# Reading a nanobody interface on an ANTAR domain-containing protein

Target, the ANTAR domain-containing protein from Sporichthya: MIEVEQETPETAEDPHLTQLQAEVEGLRLAMRNRGVIEQAKGMLMLRLDLDEDAAFDHLRVQSNRSNRKLIDVAAEVVRTRAGEVTPG

Starting binder, a nanobody, with both chains numbered sequentially: QVQLQESGGGLVQAGGSLRLSCAASGTIFSINDNGWYRQAPGKEREFVATILTSGVTDYADSVKGRFTISRDNAKNTVYLQMNSLKPEDTAVYYCAVARGEYNPMGYWGQGTQVTVSS

Structure prediction before any mutation:
């Protein structure tokens, strides 16, 4: 019987539960990172009149130019939503 | 294990042309972004050109209209055609390939020297 209690760190002395909590957190992070990329794509599609593939390519161009992970570029796009998408 | 081998560098007069090649093993250029970067002595490495898996290309402003990146998927090779070369193009040119769709360039060649004399 596995008890997954992400909000109860008092059970962290159980190494089986600790390992399961780490795996769940890793999956949650991966899902959040994909969500940020999709948000950035949506914003670029609207502001630059791009289709989905072109918006993704726009993020990859910026990632390659700046040598930054795609997730970090996407997060910057989302964070600057009130300002502008600066073309380089 | 990913290995990138650049070739085609050398000494050329201003106004001349060179074609750089980058052959890869251990990775497939058609499913990863590829690029060329350069580093002049005492300067930081700078972006020159990329070609995305979609075929979209991007160039630094300083080389637009003079340089062309292309890819031969059958040979797993990326090229940089450099025309109308200027002394400021003098640098070591590095081939690079992305380490997957969500990452920037992560594998690099050893570089090839391009020297443009005035």
């Amino acid at each position: 019987m596995i008890e997954v209690e992400q909000e109860t760190p008092e059970t962290a002395e159980d190494p089986h539960l600790t390992q399961l909590q780490a795996e769940v957190e890793g999956l949650r992070l991966a899902m959040r990172n994909r969500g940020v990329i999709e948000q950035a794509k949506g914003m670029l599609m609207l502001r630059l009149d791009l289709d989905e593939d072109a918006a993704f390519d726009h993020l990859r161009v910026q990632s390659n130019r700046s040598n930054r992970k795609l997730i970090d570029v996407a997060a910057e796009v989302v964070r600057t939503r009130a300002g502008e998408v600066t073309p380089g | 294990q990913v290995q990138l081998q650049e070739s085609g560098g050398g000494l050329v007069q201003a106004g001349g042309s060179l074609r750089l090649s980058c052959a890869a093993s251990g990775t497939i250029f058609s499913i990863n972004d590829n690029g060329w970067y350069r580093q002049a002595p005492g300067k930081e490495r700078e972006f020159v050109a990329t070609i995305l898996t979609s075929g979209v290309t991007d160039y630094a402003d300083s080389v637009k209209g003079r340089f062309t990146i292309s890819r031969d998927n059958a040979k797993n090779t990326v090229y940089l055609q450099m025309n109308s070369l200027k002394p400021e193009d003098t640098a070591v040119y590095y081939c690079a390939v992305a380490r997957g769709e969500y990452n920037p360039m992560g594998y690099w060649g050893q570089g090839t020297q391009v020297t443009v004399s005035s």

Every structure and every outcome below is computed by a prediction model; nothing here has been measured in an assay.

## CDR2 and CDR3 across the target's helices

### Step 1

Problem: What is the expected binding outcome of Thr53Asp/Tyr59Phe/Met105Tyr in the starting binder?

Solution: Probably diminished binding, so the starting binder remains the current lead. In CDR2, Thr53 hydrogen-bonds to the target's Arg60, and Asp53 has no steady contact. Phe59 keeps the hydrogen bond to the target's Arg65, which comes from the binder's backbone rather than the side chain. In CDR3, Tyr105 still packs against the target's Asn64, as Met105 does. The contacts don't settle which replacement is to blame.

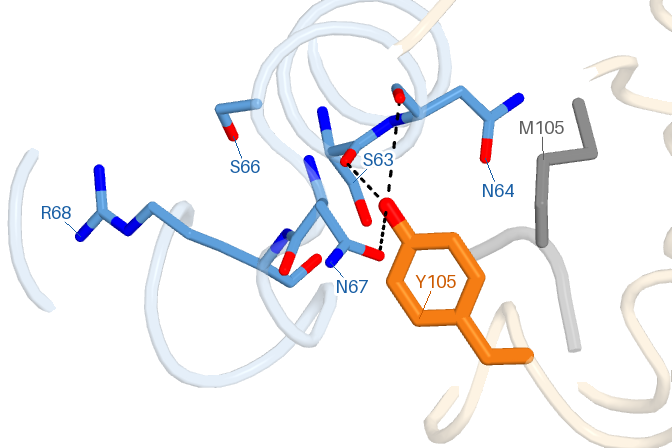
Met105Tyr beside the target's Ser63, Asn64, Ser66, Asn67 and Arg68, with the old side chain gray, the new one orange and the target's residues blue. Only one of the repeated predictions is pictured each time, with dashes for its possible hydrogen bonds; the description keeps to bonds found in a majority of the models.

### Step 2

Problem: I'd be much obliged if you could tell me whether Thr50His/Val56Leu/Asn103Gln improves the predicted affinity of this binder for the target.

Solution: No, the predicted affinity is steady, and the current lead stays. In CDR2, His50 reaches the target's Arg65 as well as Asn64, the one residue Thr50 packs against. Leu56 packs on the target's Asp57, where Val56 makes only slight contact. In CDR3, Gln103 stays at the edge, near Asn64 and Lys69. Meanwhile the binder's Asp58 no longer packs on Arg65, nor Glu101 on the target's Phe56. Gains and losses plausibly offset each other.

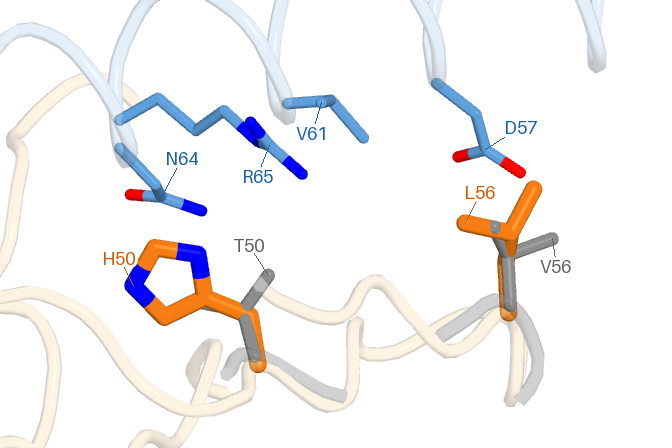
Thr50His and Val56Leu beside the target's Asp57, Val61, Asn64 and Arg65.

### Step 3

Problem: Does Glu101Leu/Tyr102Ser strengthen or weaken the modelled complex with the target?

Solution: It is predicted to do neither, and the current lead stays. Both residues sit in CDR3. Tyr102 packs on the target's Ile37, Phe56 and Leu70; Ser102 gives up that packing and keeps only a backbone-to-backbone hydrogen bond with Leu70. Leu101 loses Glu101's packing on Phe56. The binder also shifts on the target, and new hydrogen bonds from Thr50 to Asn64 and from Met105's backbone to Asn67 may make up for the lost aromatic surface.

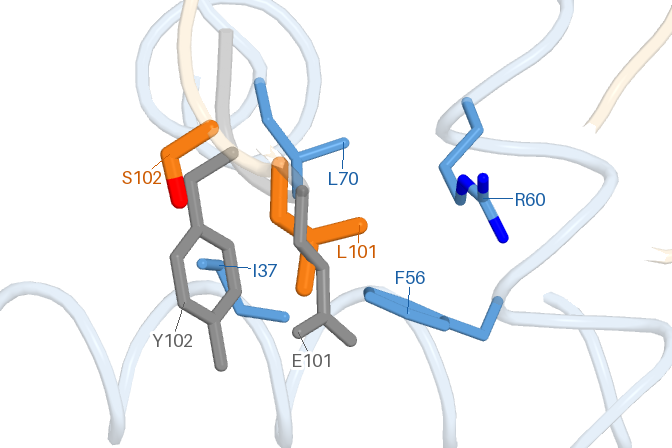
Tyr102Ser and Glu101Leu beside the target's Ile37, Phe56, Arg60 and Leu70.

### Step 4

Problem: Does the binder bind the target better, by prediction, with Phe29Leu/Thr53Ser/Gly106Ser?

Solution: No, about the same, so the current lead is unchanged. Positions 29 in CDR1 and 106 in CDR3 have no steady target contact before or after. Ser53 keeps the hydrogen bond to the target's Arg60, presumably because serine retains threonine's hydroxyl group.

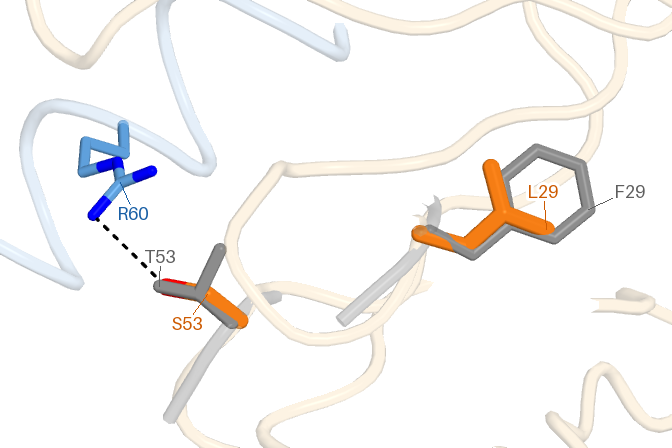
Thr53Ser and Phe29Leu, with the target's Arg60.

## Around the target's Asp57, Arg60 and Asn64

### Step 5

Problem: Does Leu52Arg/Pro104His/Met105Ser cost us anything in predicted binding to the target?

Solution: Yes, a large loss is predicted, and the current lead stays. Leu52 in CDR2 packs on the target's Asp57 and Arg60. In CDR3, Pro104 packs on Asn67, Arg68 and Lys69, and Met105 on Asn64. With all three replaced, the model can't place the binder reliably, so there are no new contacts to read. Bringing a positive Arg52 close to the target's positive Arg60 is a likely contributor, but the three aren't separated.

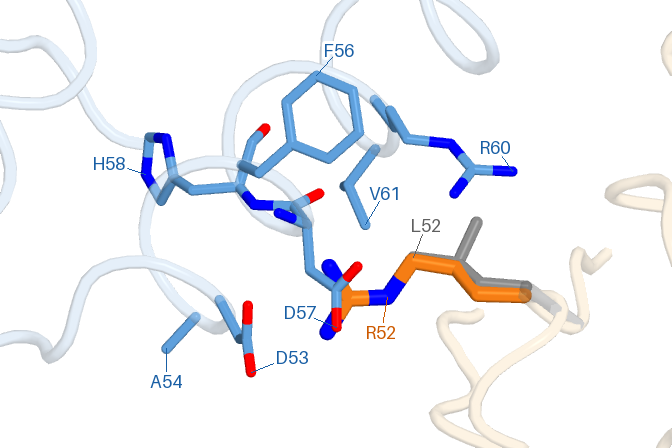
Leu52Arg, laid onto the earlier design's pose, beside the target's Asp53, Ala54, Phe56, Asp57, His58, Arg60 and Val61.

### Step 6

Problem: Rate Thr50Leu/Glu101Ile: is it predicted to help, hurt or be neutral?

Solution: Neutral, by prediction; the current lead stays. Leu50 packs on the target's Val61 as well as Asn64, and Ile101 still packs on Phe56, as Glu101 does. Both positions probably tolerate these nonpolar side chains because each still finds a surface to rest on.

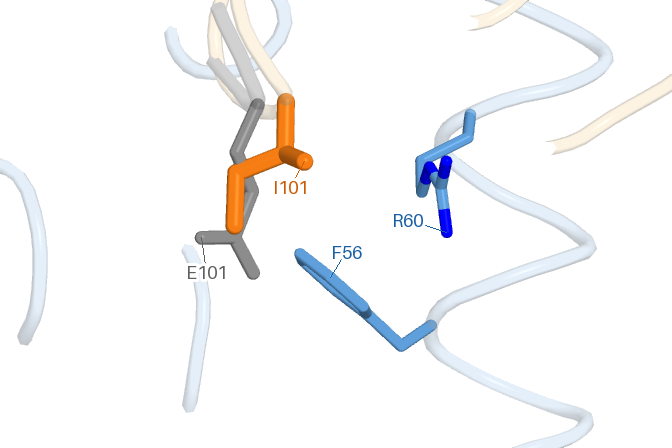
Glu101Ile beside the target's Phe56 and Arg60.

### Step 7

Problem: What is the expected binding outcome of Asp33Asn/Tyr59Phe/Tyr102Leu?

Solution: Probably diminished binding, and the current lead stays. Asp33 in CDR1 forms a salt bridge with the target's Arg60 and a hydrogen bond to Asn64; Asn33 only grazes both. Phe59 keeps its backbone hydrogen bond to Arg65. Leu102 still packs on Ile37 and Leu70 but loses Phe56. The binder's Glu101 picks up a salt bridge with Arg60, evidently not enough to compensate. Losing the negative charge at position 33 probably contributes, since neutral asparagine can't form a salt bridge.

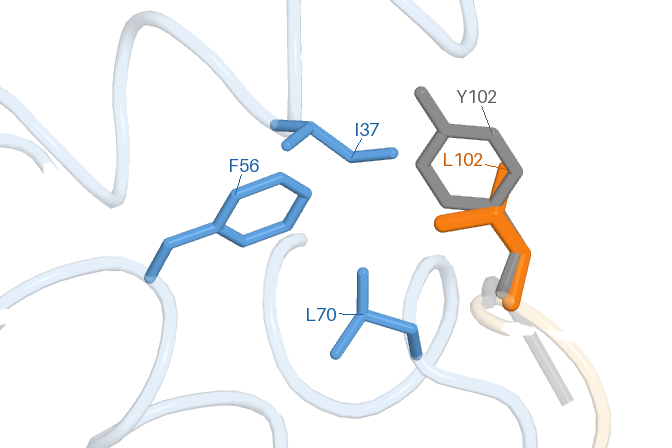
Tyr102Leu beside the target's Ile37, Phe56 and Leu70.

### Step 8

Problem: I'd be much obliged if you could tell me whether Thr53Ser/Met105Ile improves the predicted affinity for the target.

Solution: No, the predicted affinity drops, and the current lead stays. Ser53 holds its hydrogen bond to the target's Arg60. Ile105 makes only slight contact with Asn64 and Asn67, where Met105 packs firmly on Asn64. Nearby, Tyr102 loses its backbone hydrogen bond with Leu70, and Pro104 its packing on Asn67. Thr53Ser was part of a neutral set in step 4, so suspicion leans towards Met105Ile, though nothing isolates it.

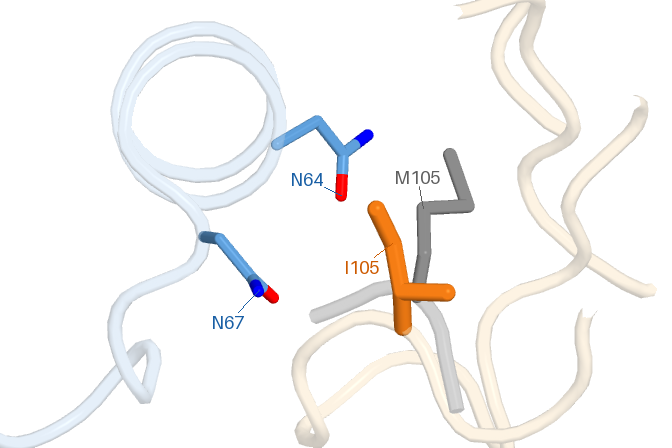
Met105Ile beside the target's Asn64 and Asn67, with the old binder laid onto the new pose.

## CDR1, CDR2 and the reach of CDR3

### Step 9

Problem: Does Ile31Arg/Thr53Ser/Arg99Asp strengthen or weaken the modelled complex?

Solution: It is predicted to strengthen it, and the binder with Arg31, Ser53 and Asp99 becomes the current lead. Positions 31 in CDR1 and 99 in CDR3 have no steady target contact before or after, and Ser53 this time loses the hydrogen bond to the target's Arg60. The contacts don't explain the gain, and the three replacements share the credit.

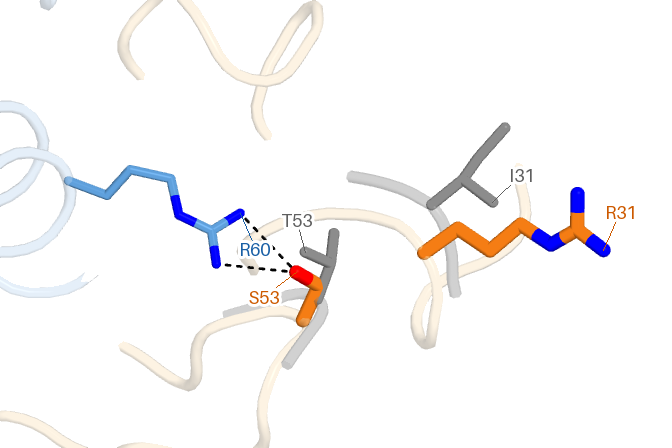
Thr53Ser and Ile31Arg, with the target's Arg60.

### Step 10

Problem: Does the binder bind the target better, by prediction, with Ser53Gln/Tyr102Trp/Asn103Leu?

Solution: No, worse; the current lead stays. Gln53 just touches the target's Arg60. Trp102 packs on Ile37, Phe56 and Leu70, as Tyr102 does, but its backbone hydrogen bond with Leu70 is gone. Leu103 loses Asn103's slight contacts with Ser63, Asn64 and Lys69. Nonpolar leucine may suit those mostly polar neighbours poorly, though the other two replacements could matter as much.

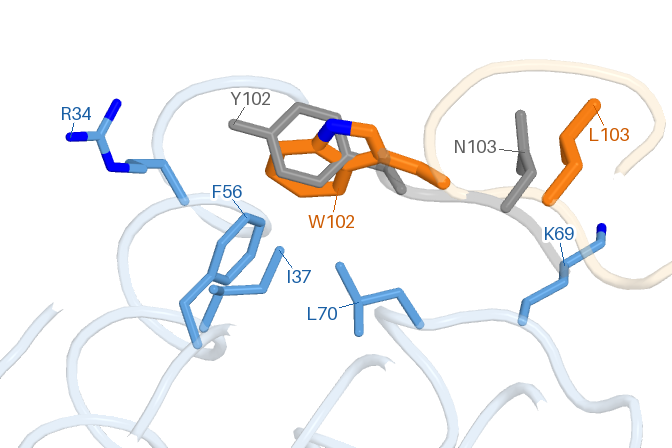
Tyr102Trp and Asn103Leu beside the target's Arg34, Ile37, Phe56, Lys69 and Leu70.

### Step 11

Problem: Does Thr50Phe/Pro104Lys/Met105Lys cost us anything in predicted binding?

Solution: Yes, binding is predicted to be lost, and the current lead stays. Phe50 still packs on the target's Asn64, but Lys105 makes no steady contact, and Lys104 trades Pro104's packing for a position near Arg60. The binder shifts: Tyr102 gains Arg34 and Glu38 but gives up Leu70, and Asp33 loses its hydrogen bond to Asn64. Repulsion between Lys104 and the target's Arg60, both positive, is a probable factor.

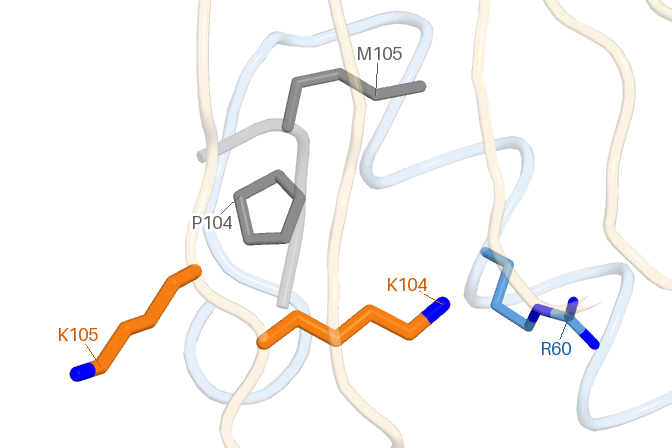
Pro104Lys and Met105Lys beside the target's Arg60, with the old binder laid onto the new pose.

### Step 12

Problem: Rate Ser53Gly/Ser54Gln/Tyr102Arg: predicted to help, hurt or be neutral?

Solution: It hurts, by prediction, and the current lead stays. Gly53 only brushes the target's Arg60. Ser54 hydrogen-bonds to Asp57, and Gln54 does not. Arg102 keeps Leu70 but loses Ile37 and Phe56, and it sits near the target's Arg34. Swapping an aromatic ring for a positive charge there probably hurts, though the lost Asp57 contact may also count.

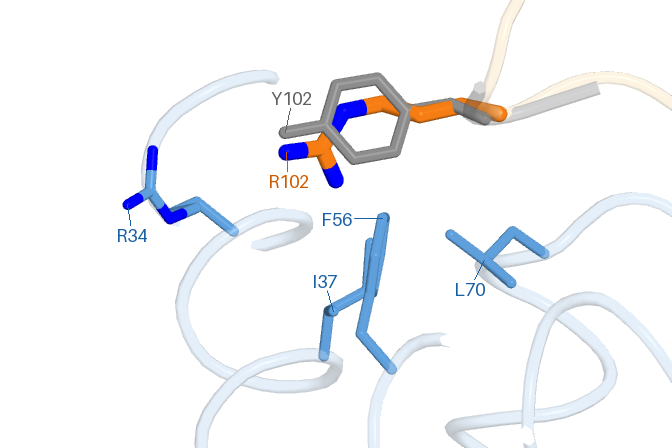
Tyr102Arg beside the target's Arg34, Ile37, Phe56 and Leu70.

### Step 13

Problem: What is the expected binding outcome of Asp33Gln/Thr50Asn/Tyr59Trp?

Solution: Probably severely diminished binding; the current lead stays. Asp33 bridges to the target's Arg60 and hydrogen-bonds to Asn64, Thr50 packs on Asn64, and Tyr59 offers Arg65 a backbone hydrogen bond. The model finds no dependable placement for the new trio. Neutral Gln33 can't replace the salt bridge, which is a likely part of the loss.

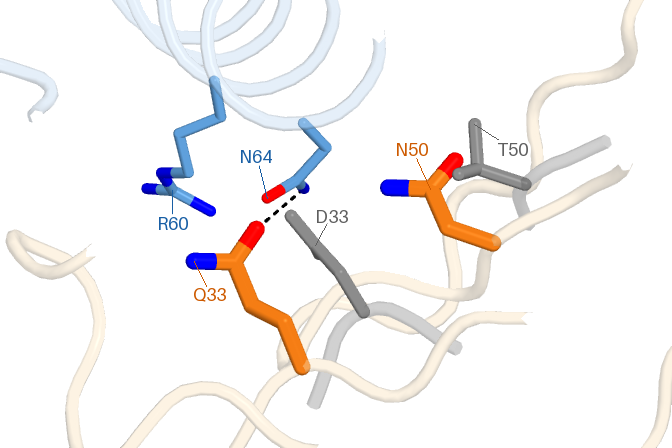
Asp33Gln and Thr50Asn beside the target's Arg60 and Asn64.

## CDR3 beside the target's Phe56 and Asn64

### Step 14

Problem: I'd be much obliged if you could tell me whether Ser53Asn/Glu101Trp improves the predicted affinity.

Solution: No, the predicted affinity drops, and the current lead stays. Position 53 has no steady contact either way. Trp101 gives up Glu101's packing on the target's Phe56, though its backbone hydrogen-bonds to Arg60. Tryptophan's bulk may fit poorly here.

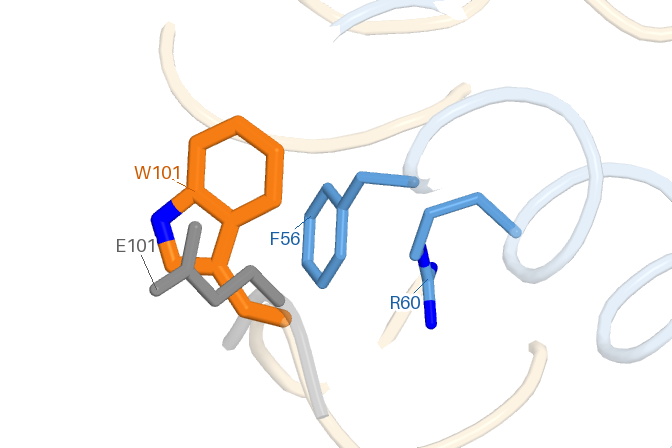
Glu101Trp beside the target's Phe56 and Arg60.

### Step 15

Problem: Does Ser54Asn/Asn103Asp strengthen or weaken the modelled complex?

Solution: Neither, by prediction, and the current lead stays. Asn54 keeps the hydrogen bond to the target's Asp57, as a small polar side chain plausibly can. Asp103 drops Asn103's slight contacts. Thr50 gains a hydrogen bond to Asn64 and Met105's backbone one to Asn67, while Asp58 stops packing on Arg65.

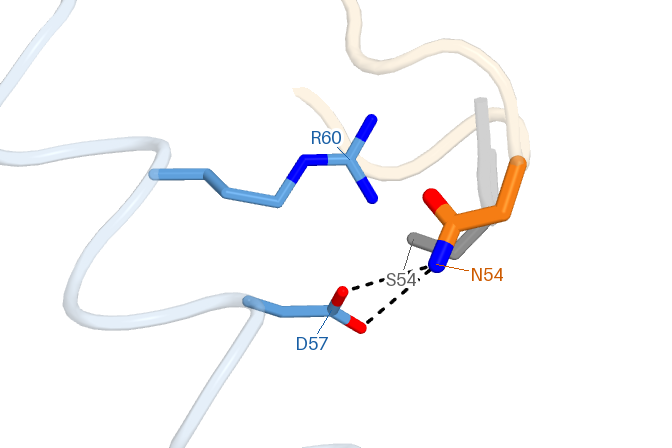
Ser54Asn beside the target's Asp57 and Arg60.

### Step 16

Problem: Does the binder bind the target better, by prediction, with Ala98Met/Asn103Asp?

Solution: Yes, better, so Met98 and Asp103 join the current lead. Ala98 has no steady contact, whereas Met98 packs on the target's Asn64; Phe47 now packs there too, and Thr50 hydrogen-bonds to it. Asp103 has no steady contact. Tyr102 turns from Leu70 to Arg34. The longer Met98 side chain probably helps by covering more of Asn64, but the pair was not separated.

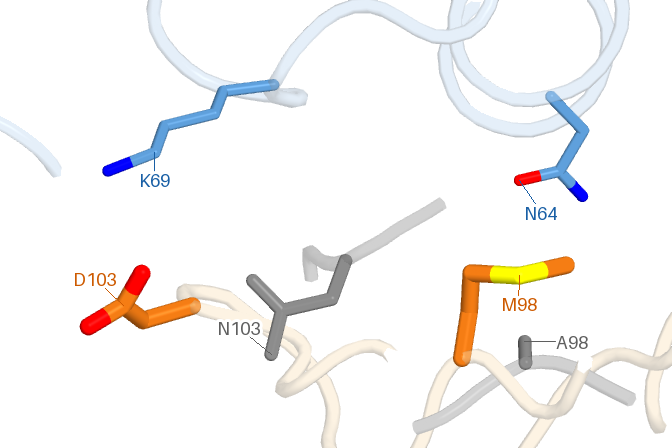
Ala98Met and Asn103Asp beside the target's Asn64 and Lys69.

### Step 17

Problem: Does Arg31Ile/Ser53Thr/Glu101Ile cost us anything in predicted binding?

Solution: Yes, a large loss is predicted, and the current lead stays. Ile31 removes a positive charge near the target's Arg60, and Thr53 regains a hydrogen bond to Arg60, yet neither rescues the set. Ile101 loses both the packing on Phe56 and the backbone hydrogen bond to Arg60, and Tyr102 loses Arg34, Glu38 and Lys41. That loss of CDR3 contacts probably matters, but no single replacement can be blamed.

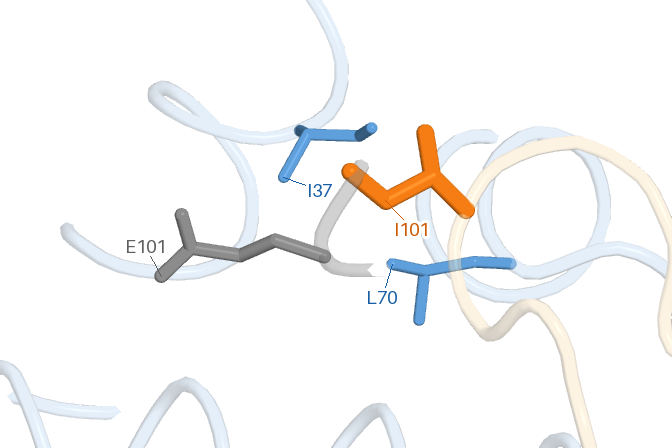
Glu101Ile beside the target's Ile37 and Leu70, with the old binder laid onto the new pose.

## The finished interface

The overall best is the lead from step 16, which carries Ile31Arg, Thr53Ser, Ala98Met, Arg99Asp and Asn103Asp. It is predicted to bind far better than the starting binder, with moderate confidence in the modelled interface.

Final binder: QVQLQESGGGLVQAGGSLRLSCAASGTIFSRNDNGWYRQAPGKEREFVATILSSGVTDYADSVKGRFTISRDNAKNTVYLQMNSLKPEDTAVYYCAVMDGEYDPMGYWGQGTQVTVSS

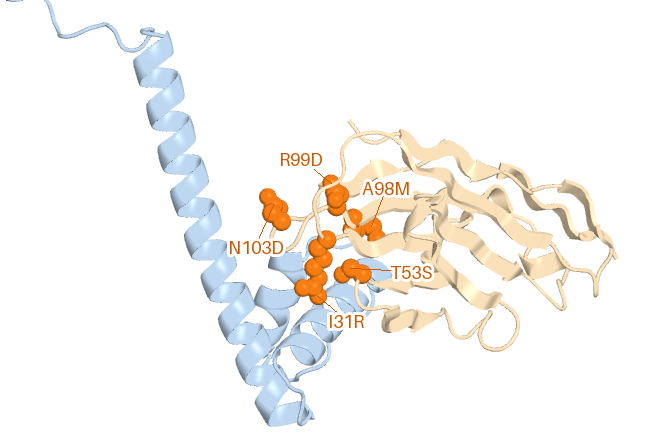
The whole final complex, with the target pale blue, the binder pale orange and the side chains that differ from the start shown as orange spheres.

## What this target wants from a binder

The predictions favor a negative charge at binder position 33, facing the target's Arg60: both neutral replacements came in sets that lost binding. They also warn against new positive charge nearby, since Leu52Arg and Pro104Lys both sat in losing sets. Arg31 is a caution against making that a blanket rule, because it arrived with a gain.

The target's Asn64 favors close packing. Met98 came with a gain, and Met105 is worth keeping, as every set that replaced it lost. Position 50 is more forgiving: His and Leu sat in neutral sets, Phe and Asn in losing ones.

At position 102, Tyr is the safest choice, offering an aromatic ring to Ile37 and Phe56. Ser was tolerated once, alongside a shifted pose, while Leu, Trp and Arg all came in losing sets. Glu101 is best left alone in the final binder, although Leu and Ile were tolerated earlier.

Position 54 favors a small polar side chain, Ser or Asn, that can hydrogen-bond to Asp57. Tyr59 is also best kept, though its contact comes from the backbone and the reason is unclear. Position 53 remains open: Ser appeared in neutral, losing and winning sets.